# Shaping a nanobody against the toxin RelE

The target is RelE, the toxin of a bacterial toxin–antitoxin pair, or addiction module. The binding site spans strands, helices and loops, and mixes hydrophobic side chains with many charged ones.

Target sequence: MNTHPTKWTLEFTERANKDFKKLDAETYRRIKNFIDKSLLQAENPRLLGKPLSGNLKEFWRYRVGDYRLVCEIFDHKLTIVALKIDHRSKVYKKVHLLKSSV

Starting nanobody (VHH) sequence: QVQLQESGGGLVQPGSSLRLSCAASGFSFFFYTLHWVRQAPGKGPEWVSSIEDGYTDKNYATSVKGRFSISRDNPSKTLYLQMNSLRPEDSAVYYCARGYTGYYSGDPRLFEYRGQGTQVTVSS

This is the structural model for those sequences.
């Protein structure tokens, strides 16, 4: 009785899925390649990114070109949930990555 | 750690109203589309309603449209379902759930992290 190797899986929130579908084809491929070949293959996906700052430290960000992938990580389920994909250069339009005090 | 806890069910007569609540903790409530799903004895789960993270997009199963109203309060991390004009076929255990989309397919939403549910029984 072989067990399957421990392997991370990824799910999207509906928001992240909408963000992913809006990407141009080249950016889509770059993010997909990062997810498939780096993020989901890592023993510890946290090492590939950085926590967000402040009261958002439980969330992790990964930089892929000019975009950021923001995730929640659920260790006991070996699941990464992508919360949002946004362009890192939208400083003037960026209010909050997450609404922490609503 | 992740918890969803439903409440507000009961035994009521046809035509009555009930308001269900779902208290959430342990995840980033604001970013998730939230759902109500119900399950009658001996049947599979039936999707009832959803509300997106922006408060604006609400969706309902045809069987409840016009009678049920979904809402959420992000500061209190609470999801609600107002059920009016209840019918015997609305009897079920009602669960709240977080919605997911499969990474590659965009296909069936994965419902995880529901509580024990709250029983709604509509009978004369």
């Amino acid at each position: 009785m072989n067990t399957h190797p421990t392997k991370w899986t990824l799910e999207f929130t509906e928001r992240a899925n909408k963000d992913f579908k809006k990407l141009d084809a080249e950016t889509y491929r770059r993010i997909k390649n990062f997810i498939d070949k780096s993020l989901l293959q890592a023993e510890n996906p946290r090492l590939l990114g950085k926590p967000l700052s402040g009261n958002l430290k439980e969330f992790w960000r990964y930089r892929v070109g000019d975009y950021r992938l923001v995730c929640e990580i659920f260790d006991h389920k070996l699941t990464i949930v992508a919360l949002k994909i946004d362009h890192r250069s939208k400083v003037y339009k960026k209010v909050h990555l997450l609404k922490s005090s609503v | 750690q992740v918890q969803l806890q439903e409440s507000g069910g009961g035994l009521v007569q046809p035509g009555s109203s009930l308001r269900l609540s779902c208290a959430a903790s342990g995840f980033s409530f604001f970013f998730y589309t939230l759902h109500w799903v119900r399950q009658a004895p001996g049947k599979g789960p039936e999707w009832v309603s959803s509300i997106e993270d922006g408060y604006t997009d609400k969706n309902y199963a045809t069987s409840v449209k016009g009678r049920f109203s979904i809402s959420r309060d992000n500061p209190s991390k609470t999801l609600y379902l107002q059920m009016n004009s209840l019918r015997p076929e609305d009897s079920a255990v009602y669960y709240c759930a977080r919605g997911y989309t499969g990474y590659y397919s965009g296909d069936p939403r994965l419902f995880e992290y529901r509580g024990q549910g709250t029983q709604v029984t509509v009978s004369s």

Each chain is numbered sequentially, without an antibody numbering scheme. All structures and binding effects here are computed, and none has been measured. Each step makes replacements in the working design, the best nanobody so far, and is compared with it.

## Across the three binding loops

Step 1. What does Phe31→Tyr do in CDR1, where the phenylalanine rests against target Leu83, Lys84, Leu97 and Leu98?

Result: The replacement is predicted to be damaging, so Phe31 stays. The tyrosine cannot be placed reliably, although a hydroxyl may be costly to bury among these leucines.

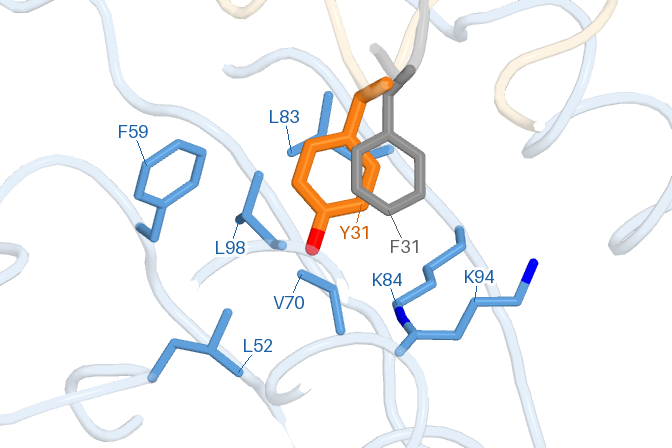
Phe31→Tyr near target Leu83, Lys84 and Leu98, with the old side chain gray, the new one orange and target residues blue. These views use one predicted model apiece and draw its polar contacts as dashes; only those that persist from model to model count as bonds in the text.

Step 2. How does Tyr104→Glu fare in CDR3, where the tyrosine hydrogen-bonds to target Asp36?

Result: This variant is expected to be a stronger binder and becomes the working design. Glu104 sits close to the similarly charged Asp36, so the contacts do not explain the gain.

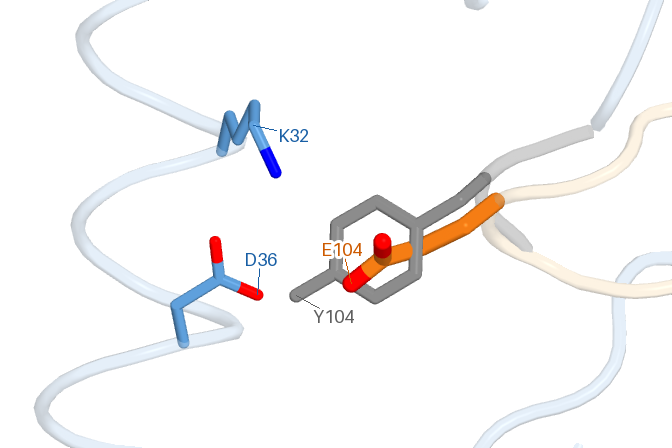
Tyr104→Glu beside target Lys32 and Asp36.

Step 3. What follows from combining Asp53→Tyr in CDR2 with Pro108→Tyr in CDR3? The aspartate forms salt bridges with target Arg15 and Lys94, while the proline has no lasting contact.

Result: The pair is predicted to be advantageous, and both are kept. Tyr53 lies against target Arg15 and Tyr108 against target Glu14, each with a hydrogen bond. Binder Phe30 leaves target Leu98, and binder Glu104 is no longer near target Asp36. Tyrosines may suit these long, charged helix residues by offering both a ring and a hydroxyl, but this step cannot divide the credit.

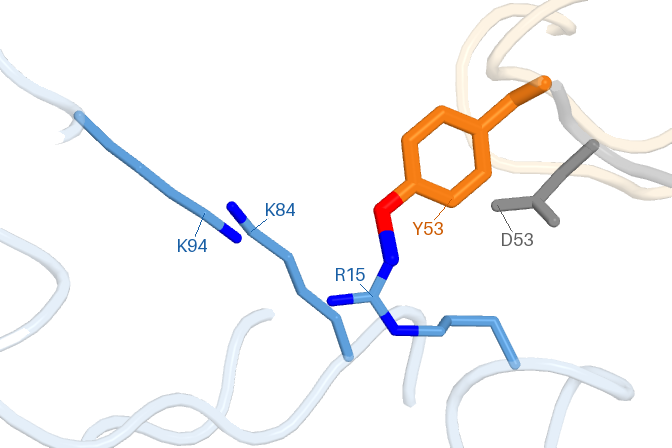
Asp53→Tyr with target Arg15, Lys84 and Lys94.

Step 4. What about Tyr53→Gly with Gly54→Ile in CDR2, where the tyrosine bonds to target Arg15 and the glycine has no regular partner?

Result: A weaker binder is expected, and neither is adopted. Gly53 loses Arg15, Ile54 reaches target Lys94, and binder Tyr113 loses its hydrogen bond to target Glu11. These losses may outweigh new CDR1 packing on target Leu97 and Leu98.

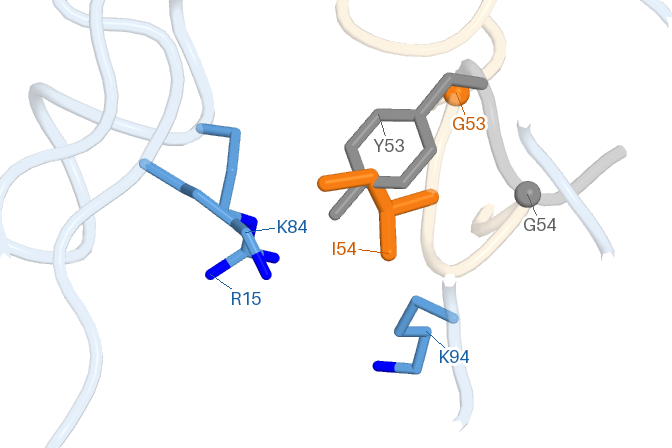
Tyr53→Gly and Gly54→Ile near target Arg15, Lys84 and Lys94.

Step 5. What happens with Gly102→Arg in CDR3, where the glycine only grazes target Leu10?

Result: The variant is expected to be a much stronger binder, and Arg102 joins the working design. It too merely brushes Leu10, leaving the large gain unexplained by contacts.

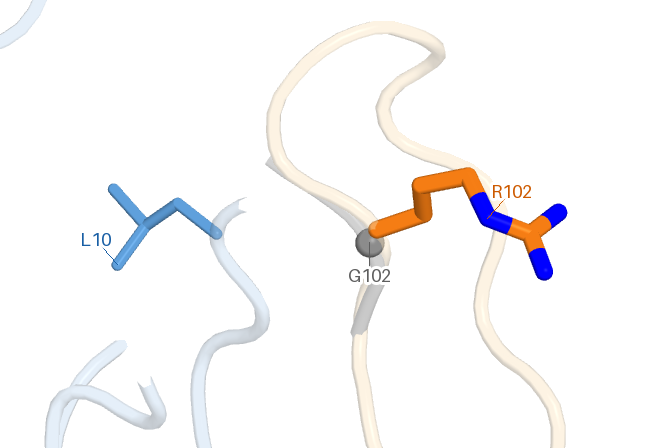
Gly102→Arg beside target Leu10.

## The edges of CDR2 and CDR1

Step 6. How does the design respond to Ile51→Asn, at a CDR2 position with no persistent target contact?

Result: The replacement is predicted to be tolerated, with little change, and Ile51 stays. Asparagine does not engage the target either, which probably accounts for the similarity.

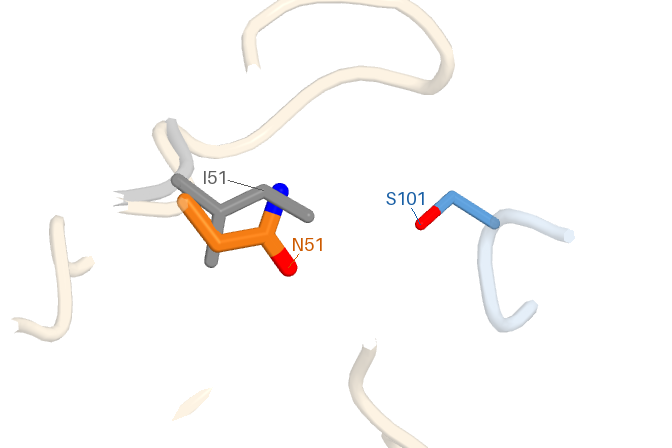
Ile51→Asn with target Ser101.

Step 7. What comes of Gly26→Val in CDR1, where the glycine lightly touches target Phe74?

Result: Predicted binding is about the same, so Gly26 remains. Valine also just skims Phe74, apparently adding little packing. Elsewhere, binder Arg98 nears the like charge of target Lys77, and binder Glu52 loses its salt bridge to target Lys18.

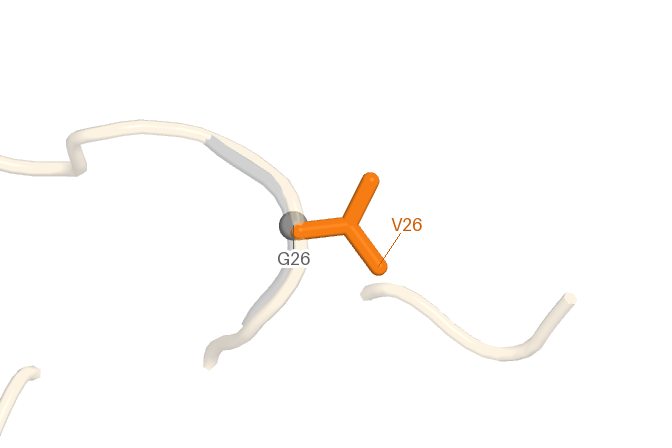
Gly26→Val, with no target residue close enough to be drawn.

## CDR3 along the target's strand and helices

Step 8. What is the effect of Tyr103→Ile? The tyrosine nestles among target Leu10, Phe12, Ile35, Asp36 and Leu40, hydrogen-bonds to target Lys32 and Asp36, and pairs its backbone with that of Leu10.

Result: The replacement is predicted to be severely damaging and is dropped. Ile103 holds no stable contact, the nanobody shifts, and binder Tyr108 and Tyr113 lose their hydrogen bonds to target Glu14 and Glu11. A short, branched side chain probably cannot span the space between strand and helix.

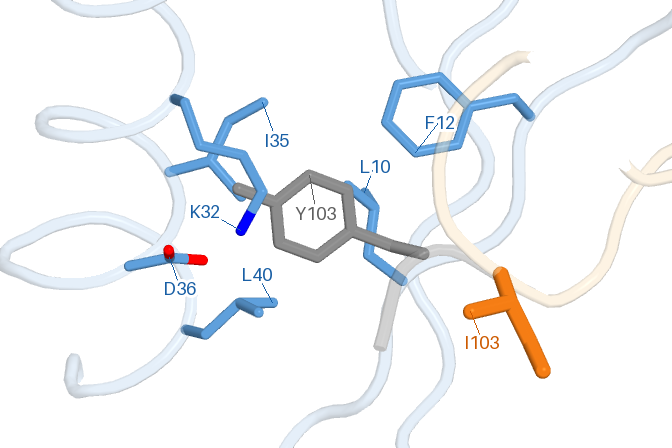
Tyr103→Ile among target Leu10, Phe12, Lys32, Ile35, Asp36 and Leu40.

Step 9. How does Tyr103→Met fare in that same network of packing and hydrogen bonds?

Result: A much weaker binder is expected, so Tyr103 is retained. Methionine only brushes target Phe12, and binder Tyr108 loses its bond to target Glu14. Both variants suggest that hydrophobicity is insufficient where tyrosine supplies a flat ring and a polar tip.

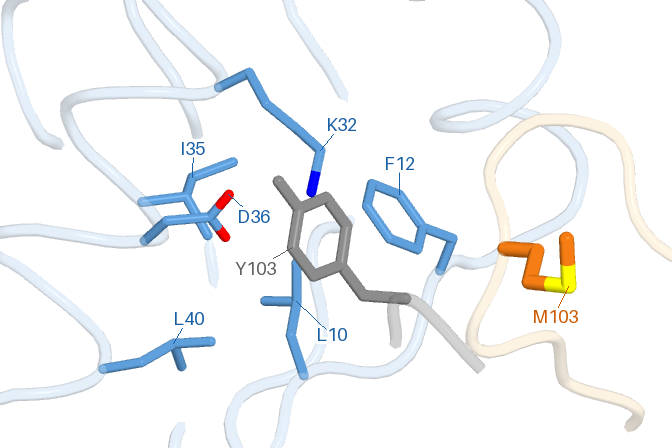
Tyr103→Met among target Leu10, Phe12, Lys32, Ile35, Asp36 and Leu40.

Step 10. What does Tyr108→His do, given that the tyrosine lies against target Glu14 and hydrogen-bonds to it?

Result: Histidine is predicted to be damaging and is not kept. It scarcely meets Glu14, probably because its smaller ring lacks the reach.

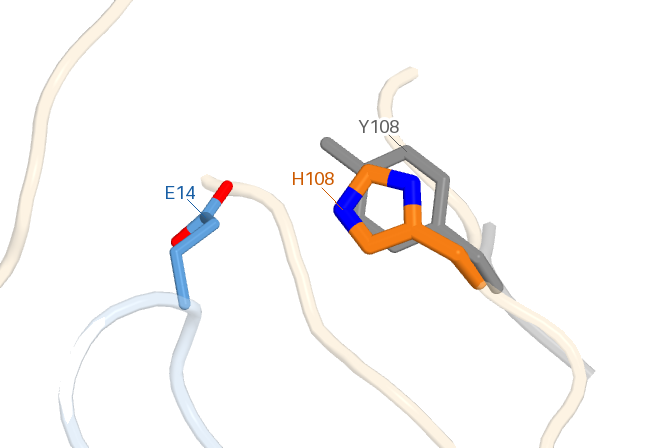
Tyr108→His beside target Glu14.

## CDR1, CDR2 and the neighboring CDR3 positions

Step 11. What about Ser28→Met in CDR1, where serine touches target Phe59 and bonds to target Glu72 through both backbone and side chain?

Result: This is predicted to be tolerated without a clear gain, so Ser28 stays. Methionine keeps the Phe59 contact and the backbone bond, and its new packing against Glu72 may offset the lost side-chain bond.

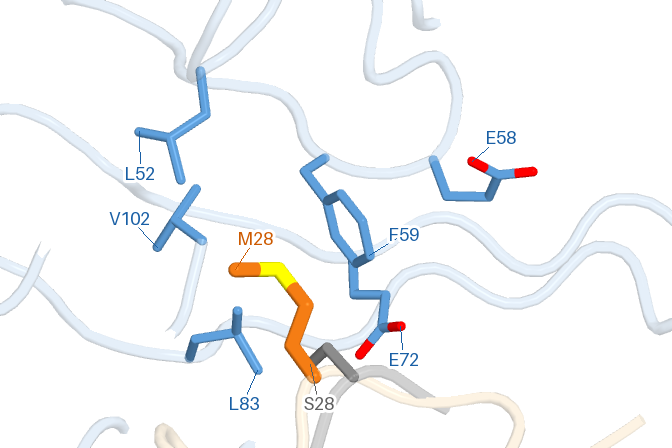
Ser28→Met with nearby target residues, including Phe59 and Glu72.

Step 12. What does Ile51→Thr change in CDR2, where the isoleucine has no regular target partner?

Result: An equivalent binder is expected, and the working design stands. Threonine, like asparagine, stays out of contact, suggesting that this side chain contributes little to the interface.

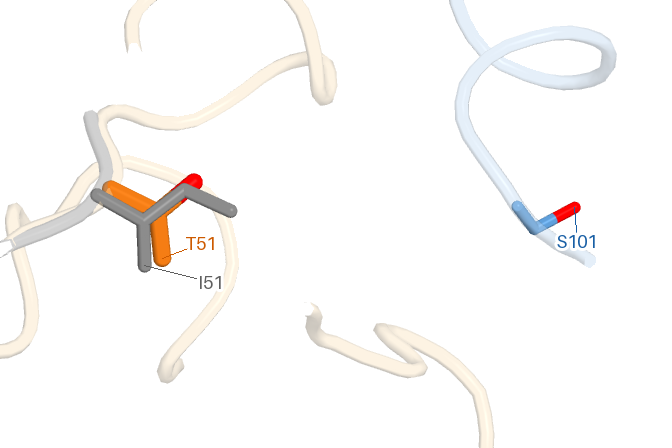
Ile51→Thr with target Ser101.

Step 13. How do Tyr53→Asp and Tyr100→Trp act together? Tyr53 leans on and bonds to target Arg15, while Tyr100 in CDR3 rests on target Glu11.

Result: The combination is predicted to be highly damaging and is set aside. Asp53 forms a salt bridge with Arg15, and Trp100 still meets Glu11. However, binder Phe27 leaves target Phe74, and binder Tyr113 loses its bond to Glu11. Lost packing at 53, extra bulk at 100, or both could be responsible.

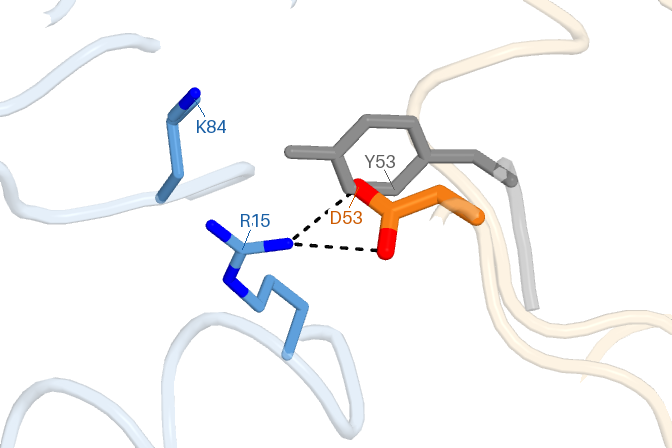
Tyr53→Asp near target Arg15 and Lys84.

Step 14. What if Thr33→Tyr in CDR1 accompanies Tyr100→Ser, when the old residues lie against target Glu14 and Glu11, respectively?

Result: This variant is expected to be a far weaker binder, and neither replacement is kept. Tyr33 contacts target Glu14 and Arg15, Ser100 only skims target Glu11 and Phe12, and the nanobody shifts. Losing the ring at 100 may remove support along the strand, though the two effects are not separated.

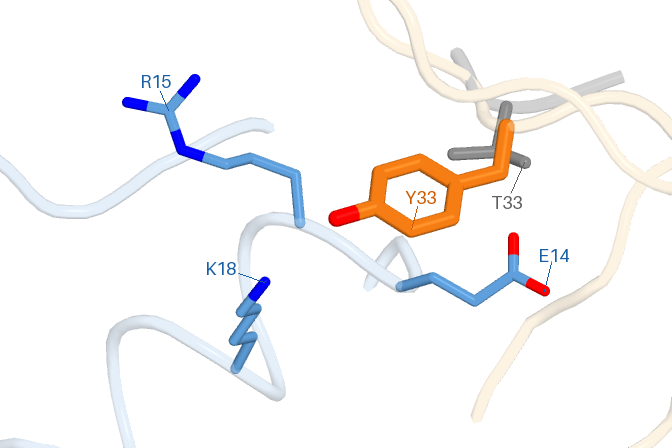
Thr33→Tyr with target Glu14, Arg15 and Lys18.

Step 15. What happens when Tyr108→Pro restores the starting residue in place of the tyrosine that packs and bonds with target Glu14?

Result: The reversal is predicted to be strongly damaging, so Tyr108 stays. Proline makes no lasting contact. Together with the histidine variant, this single replacement suggests that tyrosine's hold on Glu14 matters in its own right.

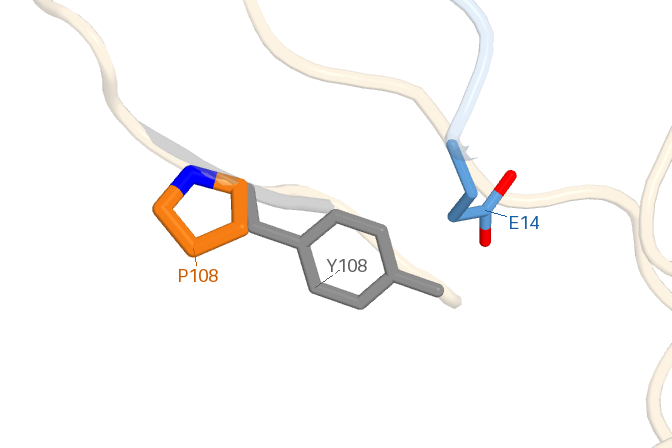
Tyr108→Pro beside target Glu14.

Step 16. How does Phe30→Arg combine with Thr33→Tyr in CDR1? The phenylalanine sits against target Val95 and Leu98, and the threonine against target Glu14.

Result: The pair is predicted to be tolerated, with no clear benefit, and is not carried forward. Arg30 grazes target Leu56 and Phe59, while Tyr33 lies against target Glu14 and Arg15 and hydrogen-bonds to target Lys18. Binder Phe31 loses target Lys84, and binder Glu52 loses its salt bridge to Lys18, so gains and losses may cancel. Tolerance of Tyr33 here hints, without proof, that Ser100 is the liability in step 14.

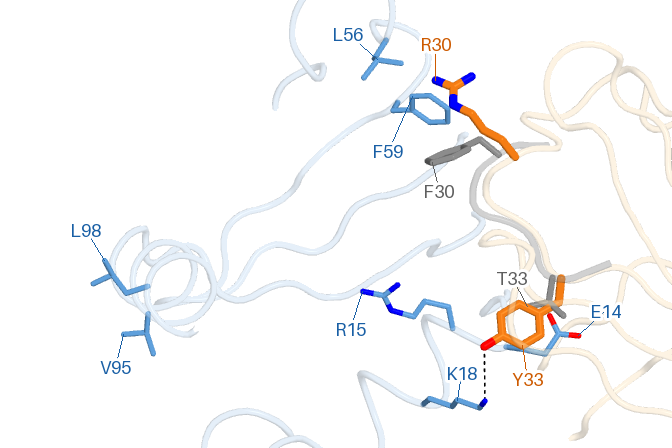
Phe30→Arg and Thr33→Tyr with target Glu14, Arg15, Lys18, Leu56, Phe59, Val95 and Leu98.

## The whole interface

The best design carries Asp53→Tyr, Gly102→Arg, Tyr104→Glu and Pro108→Tyr. It is expected to be a much stronger binder than the start, and its interface is modelled with confidence.

Final sequence: QVQLQESGGGLVQPGSSLRLSCAASGFSFFFYTLHWVRQAPGKGPEWVSSIEYGYTDKNYATSVKGRFSISRDNPSKTLYLQMNSLRPEDSAVYYCARGYTRYESGDYRLFEYRGQGTQVTVSS

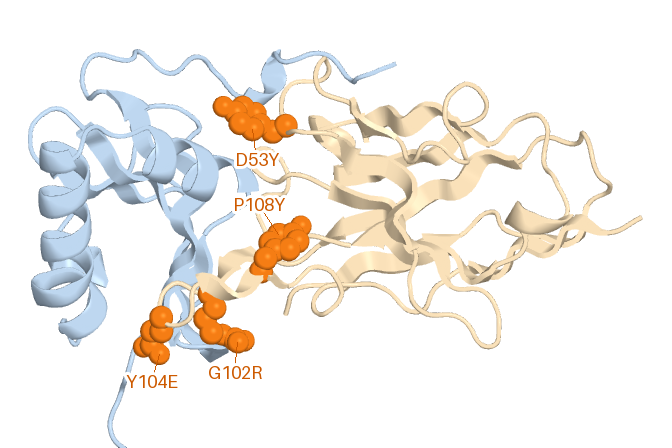
The final complex, with the target pale blue, the binder pale orange and side chains that differ from the start as orange spheres.

The predictions favor tyrosines that pack and hydrogen-bond at once. The clearest are binder Tyr103, between the target's Leu10–Phe12 strand and Lys32–Leu40 helix, and binder Tyr108, on target Glu14. Binder Tyr53 on target Arg15 and Tyr100 on target Glu11 also appear useful, though only paired replacements test them. Arginine at binder position 102 and glutamate at 104 are favored for reasons the contacts leave open.

In the model, the backbones of binder Thr101 and Tyr103 pair with the target strand, while binder Phe31 covers target Phe59, Leu83 and Lys84. Binder positions 26, 28 and 51 accept the replacements tried without benefit. The predictions argue against adding a hydroxyl to Phe31, putting an aliphatic side chain at 103, or shortening the one at 108.